Scientist: The target is a DUF4189 domain-containing protein from Gammaproteobacteria, possibly just one domain of it, and the binder is a nanobody.

Target: MGRNIVPPRDHWQKAGNDPAARSADWLGCGGADSGGYNVATSDGSSSAVIQQAMSRKFDDMQRCMMSRGYQYTGSCEGDIRSQYPACQK

Starting nanobody: QVQLVETGGGLVQPGGSLRLSCAASGFTFSSSGMGWARQVPGKGLEWVSYINSGGSTLYQDSVKGRFTISRDNAKSTVYLQMNSLKPEDTAVYYCATSEDGDDIFGGMWSWGQGTQVTVSS

Computed backbone of the complex, before any changes:
Amino acid sequence: MGRNIVPPRDHWQKAGNDPAARSADWLGCGGADSGGYNVATSDGSSSAVIQQAMSRKFDDMQRCMMSRGYQYTGSCEGDIRSQYPACQK
Amino acid sequence: QVQLVETGGGLVQPGGSLRLSCAASGFTFSSSGMGWARQVPGKGLEWVSYINSGGSTLYQDSVKGRFTISRDNAKSTVYLQMNSLKPEDTAVYYCATSEDGDDIFGGMWSWGQGTQVTVSS
Repeated sequence: MGRNIVPPRDHWQKAGNDPAARSADWLGCGGADSGGYNVATSDGSSSAVIQQAMSRKFDDMQRCMMSRGYQYTGSCEGDIRSQYPACQK
Repeated sequence: QVQLVETGGGLVQPGGSLRLSCAASGFTFSSSGMGWARQVPGKGLEWVSYINSGGSTLYQDSVKGRFTISRDNAKSTVYLQMNSLKPEDTAVYYCATSEDGDDIFGGMWSWGQGTQVTVSS
């Protein structure tokens, strides 16, 4: 059975959650209107520079959402997912 | 070593179509998530589309109805069919892979070299 795919924003939940409030918090944490996130890079950046910038942005956003009281409801299984700030315990 | 090679970019007039391909090697493609992102000139990198191992898809709102992501596990290839192209679709398009799942742009991705798409009269 396939899993629902949602943008990264939608994996963050908080008791009594108002979707509009979550979207505002996502934006305030540096996320995009789409529920994903954009990364500021210079034109012509190498793939390695892009990956480093993406990784830093992702970590910062997860820590920000956690600081605003959100719980991560996505998977923590796997080598990459186990390294998520929200999956460290 | 993970390798992702994008092809199919080019110059096209507004309203035209292009099909991007991304040939993958060095990992178990059939159990991986695959996606496309684009670097718009003078702006940051933004996600475009994602497809999981089971074929479930997600699209950014600005491309819904115009772009279609698909995968061929026998060929270890992911595709992006781009129809009704607009000048704002001009970007370098990157193929990316991650662990399979519901978290697009989550965590660590491996990226291709990119292919240029230019939509201009």

Where does it sit?

Colleague: Across several helices and loops. Numbering each chain sequentially, without an antibody scheme, the nanobody's CDR2 lies against target Ile5 to Pro7, its CDR3 reaches target His11 and Arg81, and its framework meets target Val39, Thr41 and the helix carrying Gln51 and Met54. All structures and changes in binding here are predictions, and none is a measurement.

Scientist: Binder Asp103 rests against target His11 and forms a salt bridge with target Arg81. Does p.Asp103Tyr make a weaker binder?

Colleague: Yes, it is predicted to be weaker. The mutant has no reliable pose, but replacing a small acid with a neutral ring probably costs the charge pairing.

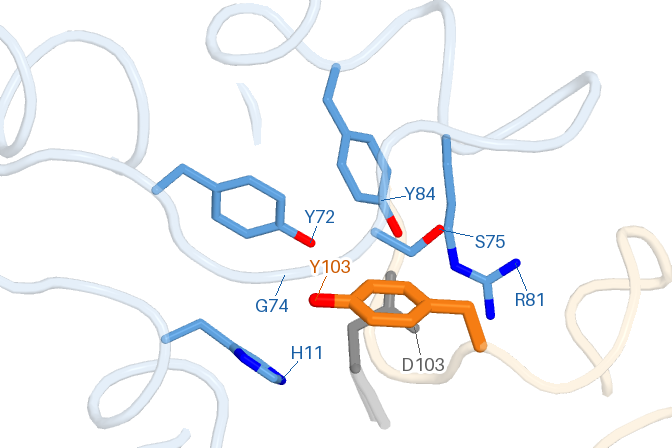
Binder p.Asp103Tyr near target His11 and Arg81, with the old side chain gray, the new one orange and target residues blue. Each close-up shows one of several predicted models, with close polar atoms joined by dashes; a bond that most other predictions lack is treated as absent in the text.

Scientist: Binder Leu58 lies against target Ile5, Val6 and Pro7. If I order p.Leu58Glu, should I expect better or worse binding?

Colleague: Much worse; predicted binding drops sharply. No convincing pose emerges, and a charge likely suits that hydrophobic stretch poorly.

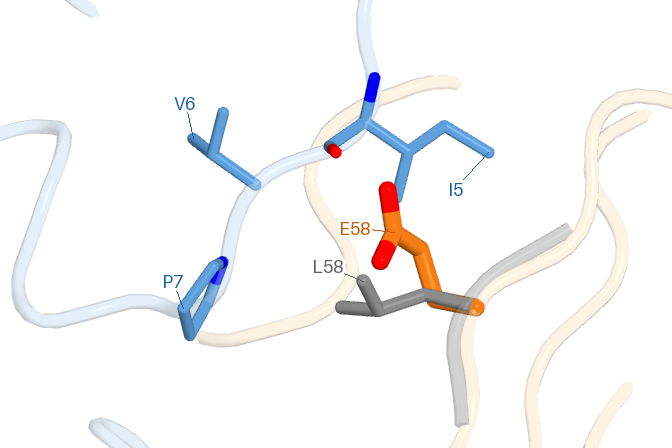
Binder p.Leu58Glu beside target Ile5, Val6 and Pro7.

Scientist: Binder Asn52 also contacts target Ile5. Where does p.Asn52Glu stand against the best design so far, still the starting one?

Colleague: Behind it in predicted binding. Its placement is uncertain, though a longer, charged side chain may fit badly beside isoleucine.

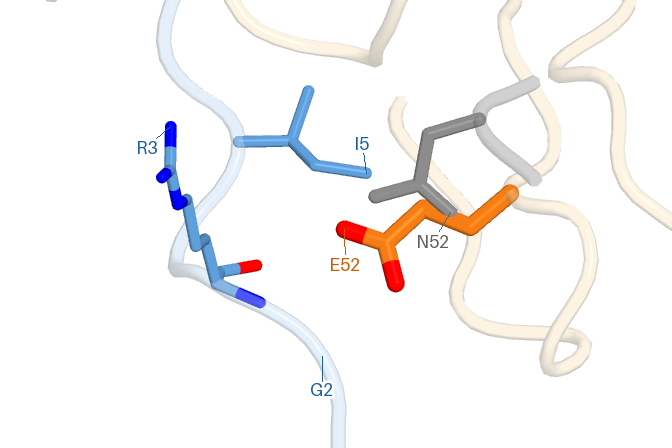
Binder p.Asn52Glu near target Arg3 and Ile5.

Scientist: Binder Glu99 touches target Gly78 and Ile80, hydrogen-bonds to the target backbone from Asp79 to Arg81, and pairs with Arg81's charge. Does p.Glu99Thr compromise binding?

Colleague: Yes, according to the prediction. There is no dependable pose, but threonine presumably lacks the reach and charge for that network.

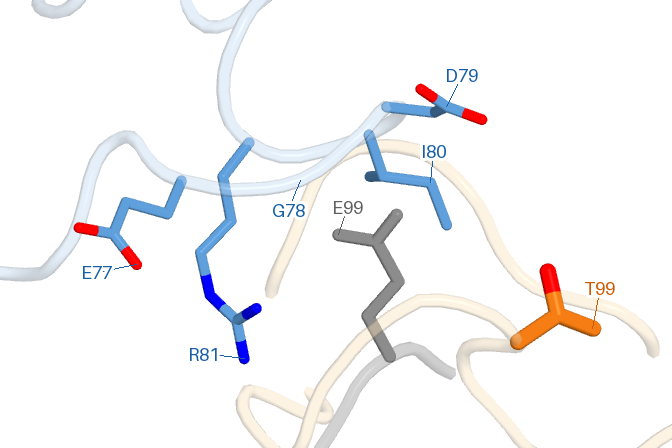
Binder p.Glu99Thr by the target segment from Glu77 to Arg81.

Scientist: Binder Asn52 meets target Ile5, while binder Phe105 has no consistent target contact. Is p.Asn52Tyr/p.Phe105Tyr a weaker binder?

Colleague: Yes, far weaker in the prediction. With two mutations and no trustworthy pose, I can't assign the loss to either.

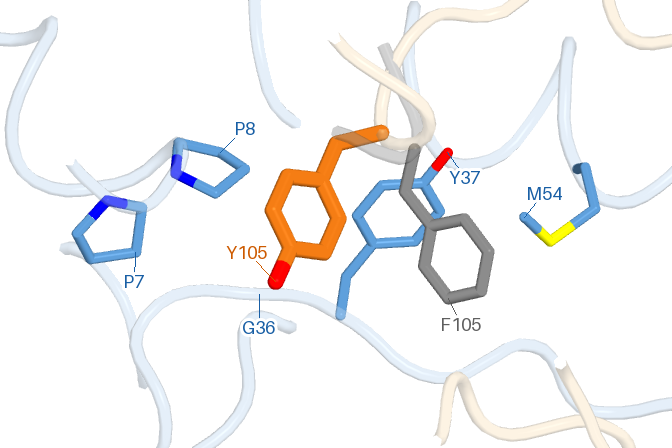
Binder p.Phe105Tyr near target Pro7, Pro8, Tyr37 and Met54.

Scientist: Binder Glu99 holds the target's Arg81 segment, and binder Gly101 just grazes that arginine. Would p.Glu99Thr/p.Gly101Tyr bind better or worse?

Colleague: Worse; computed binding drops, and the pose is unresolved. Threonine alone already sets the design back, and adding tyrosine doesn't rescue it.

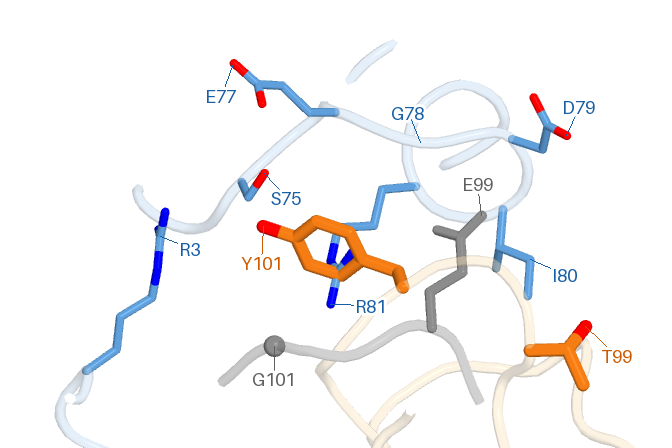
Binder p.Glu99Thr/p.Gly101Tyr near target Arg3, Asp79, Ile80 and Arg81.

Scientist: Binder Asp102 rests on target Arg3, and binder Met108 brushes target Gln51 and Ile80. Where does p.Asp102Ala/p.Met108Leu stand?

Colleague: Far ahead in predicted binding, so it becomes the best design so far. Leu108 packs against target Gln51 and Ile80, while Ala102 only skims target Arg81 and Tyr84. Binder Asp103 trades its salt bridge for contacts with target Pro8 and Phe58 and a hydrogen bond to target His11. Branched leucine may fit more snugly, and losing a charge may let CDR3 resettle, but neither mutation can be credited separately.

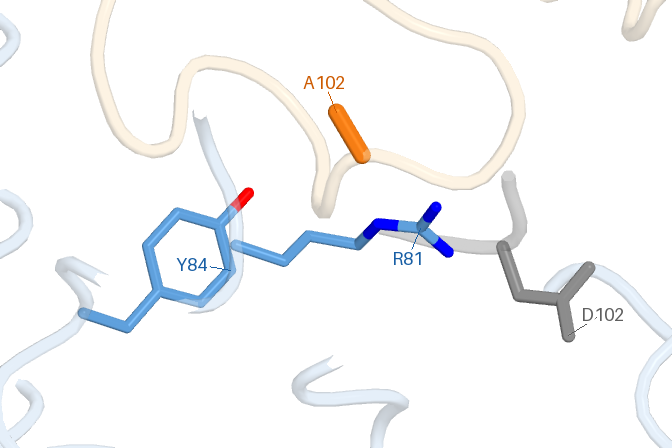
Binder p.Asp102Ala near target Arg81 and Tyr84.

Scientist: In that design, the backbone of binder Gly107 hydrogen-bonds to target Gln51. Does adding p.Gly107Lys compromise binding?

Colleague: No, it's a predicted improvement, and this is now the best design so far. Lys107 lies along target Phe58, Gln83 and Tyr84 and forms a salt bridge with target Asp59. Lysine likely suits the spot because its hydrocarbon stem covers the rings while its charged tip reaches the acid. Binder Trp47 also gains contacts with target Pro7 and Ser34, although a few CDR3 hydrogen bonds go.

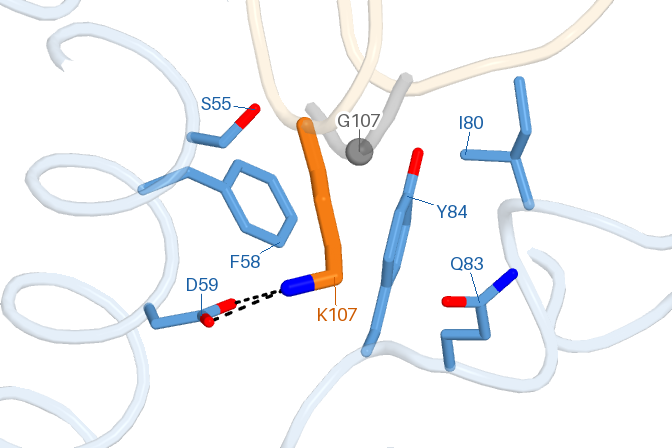
Binder p.Gly107Lys among target Phe58, Asp59, Gln83 and Tyr84.

Scientist: Keeping those three mutations, binder Ile104 sits on target Pro8. Does p.Ile104Phe weaken binding?

Colleague: Yes, greatly, in the model. Phe104 touches both target Pro7 and Pro8, but binder Leu45, Trp47 and Tyr94 lose their packing against target Met54, Pro7 and Ile50, respectively. The larger ring may gain local contact at the framework's expense.

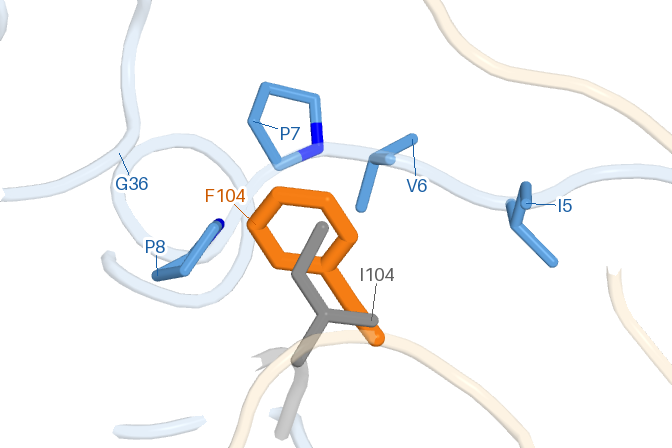
Binder p.Ile104Phe beside target Pro7 and Pro8.

Scientist: Binder Gly101 and Leu108 make backbone hydrogen bonds to target Arg81 and Ser55, respectively, and the leucine contacts target Ile80. Is p.Gly101Ala/p.Leu108Tyr better or worse?

Colleague: Much worse, as predicted. Tyr108 still meets target Ile80, but both hydrogen bonds disappear, the nanobody shifts, and its Trp47 leaves target Pro7 and Ser34. Either enlarged side chain could be upsetting the loop.

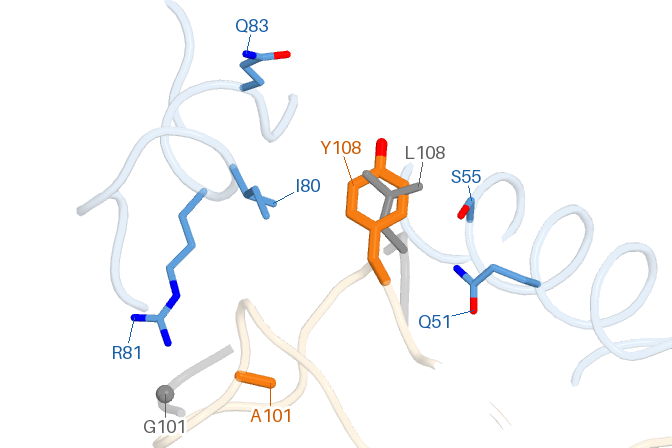
Binder p.Gly101Ala/p.Leu108Tyr near target Ser55, Ile80 and Arg81.

Scientist: Binder Asp103 now nestles against target Pro8, Phe58 and Tyr84, hydrogen-bonding to target Tyr37, Tyr72 and Tyr84. Binder Gly106 lightly touches target Tyr37, Met54, Ser55 and Phe58. Where does p.Asp103Ser/p.Gly106Trp stand?

Colleague: Far behind the best design so far in predicted binding. Ser103 merely brushes target His11, and Trp106 lies against target Ile80 and Arg81, away from the glycine's old neighbours. Lost hydrogen bonds and added bulk could both contribute.

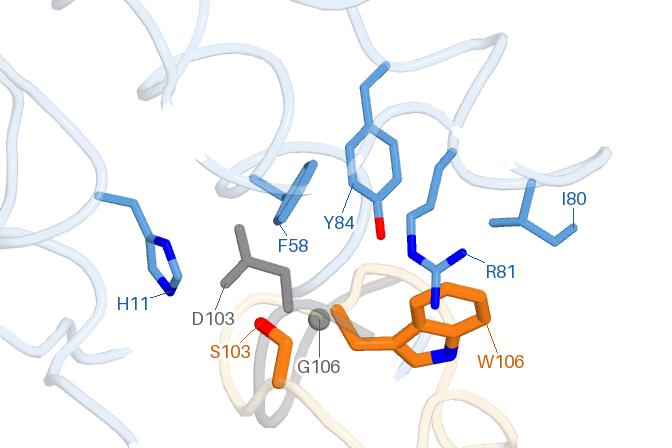
Binder p.Asp103Ser/p.Gly106Trp near target His11, Ile80 and Arg81.

Scientist: With binder Asn52 on target Ile5 and binder Gly106 skimming target Tyr37 and Phe58, does p.Asn52Phe/p.Gly106Trp compromise binding?

Colleague: Yes, severely, the prediction says. No credible pose forms. Crowding is plausible at either position, but this pair can't distinguish them.

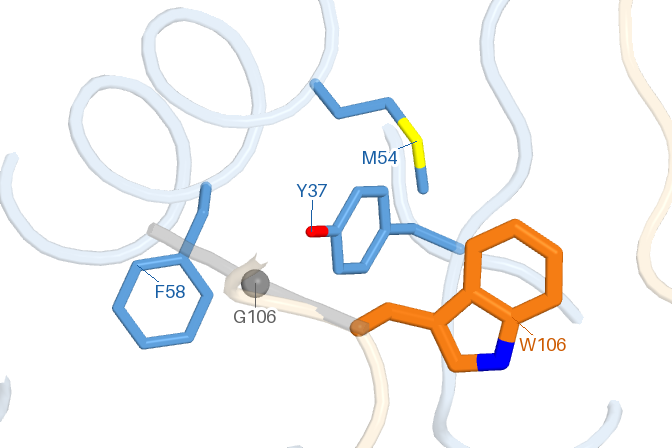
Binder p.Gly106Trp near target Tyr37, Met54 and Phe58.

Scientist: Binder Glu99 still contacts target Ile80 and holds target Arg81 by its charge and backbone. Is p.Glu99Tyr a weaker binder?

Colleague: Yes, it is expected to be much weaker. Tyr99 hardly reaches target Ile80 and loses both links to the arginine. Binder Asp100 picks up contacts nearby, but some framework packing is lost. Together with the threonine mutant, this suggests the carboxylate matters.

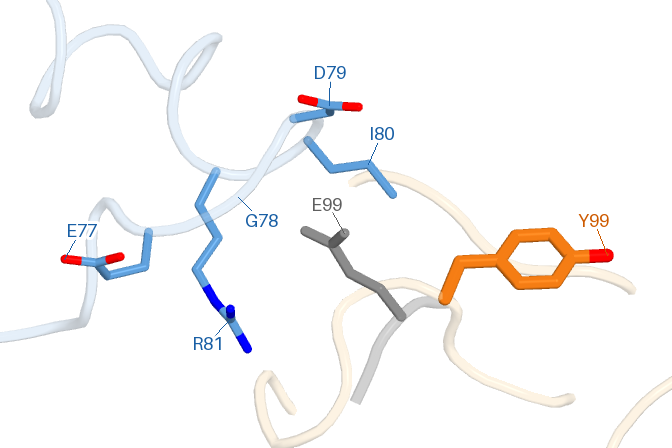
Binder p.Glu99Tyr beside target Ile80 and Arg81.

Scientist: Binder Gly106 has only light contact with target Tyr37, Met54, Ser55 and Phe58. Would p.Gly106Ile alone bind better or worse?

Colleague: Far worse; modelled binding falls steeply. Ile106 only grazes target Phe58 and Tyr84, and the nanobody moves, pulling its Leu45 off target Met54 and its Trp47 off target Pro7. The position may lack room for a bulky side chain, or need glycine's backbone flexibility. Either would fit the tryptophan mutants too.

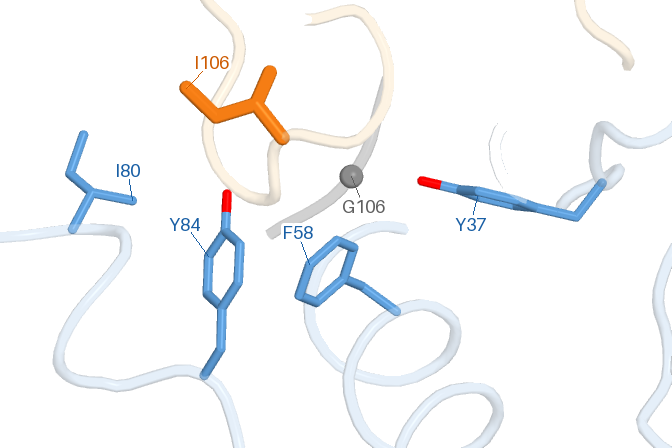
Binder p.Gly106Ile near target Tyr37, Phe58 and Tyr84.

Scientist: Binder Leu58 covers target Ile5 to Pro7, and binder Asp100 just brushes target Arg81. Where does p.Leu58Asn/p.Asp100Glu stand?

Colleague: Far behind, in the prediction. Asn58 hydrogen-bonds to the backbone of target Ile5, and Glu100's backbone bonds to target Arg81, but the pose shifts and binder Glu99 loses its salt bridge. Giving up leucine's hydrophobic cover is a likely cost, as with glutamate there, though the two mutations aren't separated.

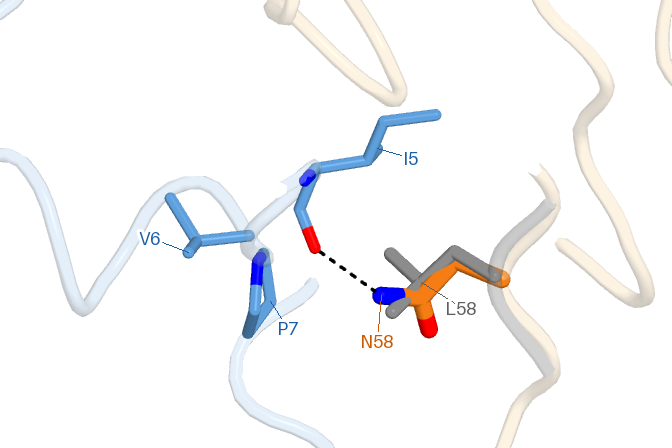
Binder p.Leu58Asn beside target Ile5, Val6 and Pro7.

Scientist: Binder Lys107 pairs with target Asp59 and lines target Phe58, Gln83 and Tyr84, while binder Leu108 meets target Ser55 and Ile80. Does p.Lys107Ser/p.Leu108Phe compromise binding?

Colleague: Yes, the predicted loss is large. In a shifted pose, Ser107 contacts target Arg81 and Tyr84 with no salt bridge, and Phe108 scarcely touches target Gln51 and Ile80. Removing the lysine probably hurts, and the ring may also fit poorly, as tyrosine may have.

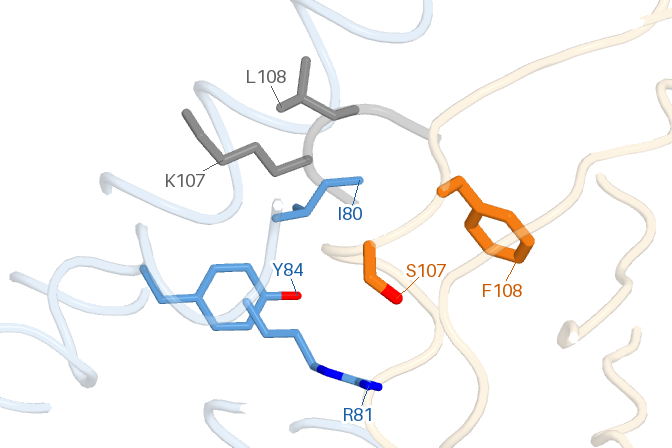
Binder p.Lys107Ser/p.Leu108Phe near target Ile80, Arg81 and Tyr84.

Scientist: Binder Asp103 hydrogen-bonds to target Tyr37, Tyr72 and Tyr84, and binder Gly106 lies lightly against target Phe58 and its neighbours. Does p.Asp103Asn/p.Gly106Tyr weaken binding?

Colleague: Yes, greatly, by prediction, and it has no reliable pose. Bulk at binder position 106 could be enough, so this doesn't show whether asparagine can replace the aspartate.

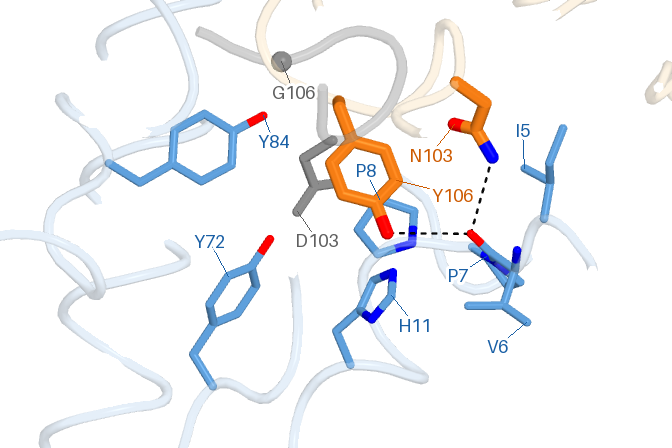
Binder p.Asp103Asn/p.Gly106Tyr near target Pro8, His11, Tyr72 and Tyr84.

Scientist: Binder Ser110 makes only glancing contact with target Gln51. Should I expect p.Ser110Leu to bind better or worse?

Colleague: Much worse; predicted binding drops sharply. Leu110 makes the same glancing contact, so the contacts don't explain the loss.

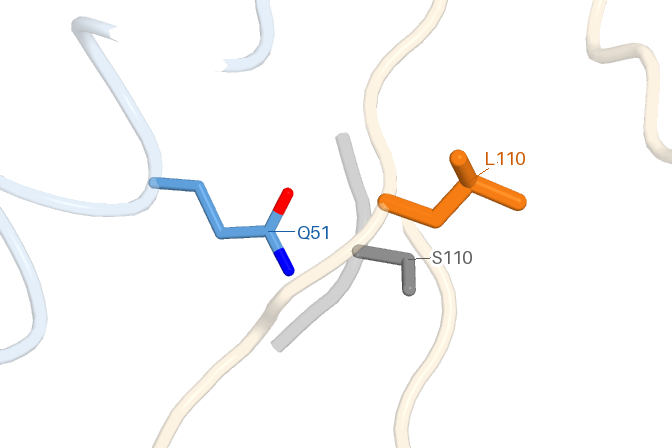
Binder p.Ser110Leu beside target Gln51.

Scientist: Binder Leu58 rests on target Ile5 to Pro7, and binder Ile104 on target Pro8. Where does p.Leu58Tyr/p.Ile104Leu stand?

Colleague: Far behind the best design so far, as computed. Tyr58 only skims target Ile5 and Ser34, Leu104 moves to target Ile5, and the shifted framework loses contacts with target Pro7 and Ser34. This stretch seems sensitive to shape as well as hydrophobicity, though either mutation could be responsible.

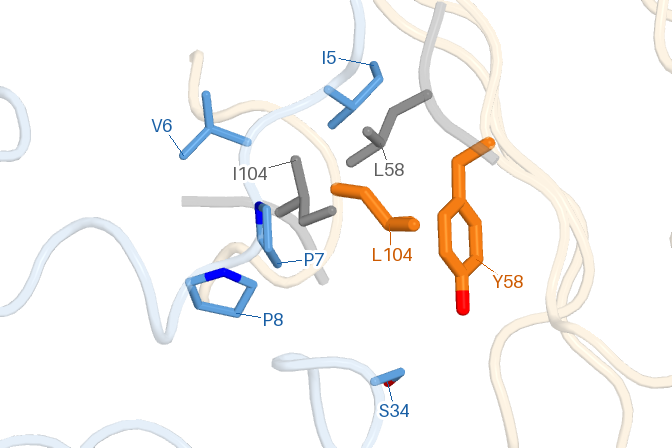
Binder p.Leu58Tyr/p.Ile104Leu near target Ile5 to Pro8 and Ser34.

Scientist: Which design comes out best overall?

Colleague: The p.Asp102Ala/p.Gly107Lys/p.Met108Leu mutant, predicted to bind far better than the start, with a confidently modelled interface.

Final nanobody: QVQLVETGGGLVQPGGSLRLSCAASGFTFSSSGMGWARQVPGKGLEWVSYINSGGSTLYQDSVKGRFTISRDNAKSTVYLQMNSLKPEDTAVYYCATSEDGADIFGKLWSWGQGTQVTVSS

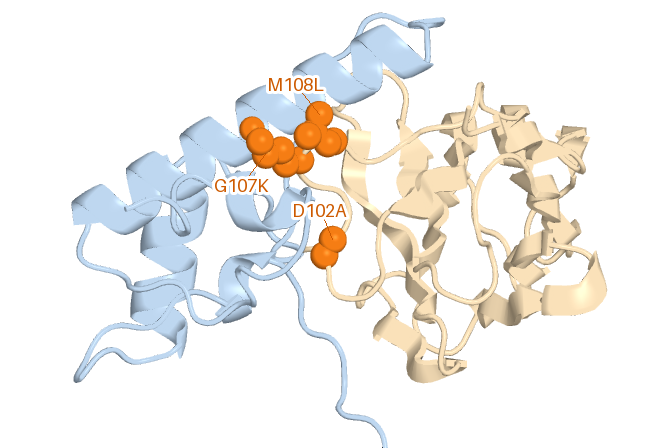
The whole final complex, with the target pale blue, the binder pale orange and side chains that differ from the start as orange spheres.

Scientist: So what does this target want from a binder?

Colleague: The predictions favor aliphatic side chains against target Ile5 to Pro8, supplied by binder Leu58 and Ile104, with a small, neutral Asn52 alongside. They favor acids at binder Glu99, facing target Arg81, and Asp103, among the target's tyrosines. They also favor a long, positive side chain at binder Lys107, running past target Phe58 and Tyr84 to Asp59. Binder Ala102 and Leu108 are supported as a pair, with the leucine against target Ile80.

The framework carries the rest: binder Gln39 and Leu45 hydrogen-bond to target Thr41 and Val39, binder Trp47 meets target Pro7 and Ser34, and binder Tyr94 and Trp111 lie on the target helix around Ile50.

In the binder, the predictions argue against bulk at Gly106, leucine at position 110, negative charge at 52 or 58, and rings at 99, 103 or 104. Rings at 52, 58 and 108 are suspect too, though they appear only alongside other mutations. A new local contact is not expected to pay when the framework loses its hold.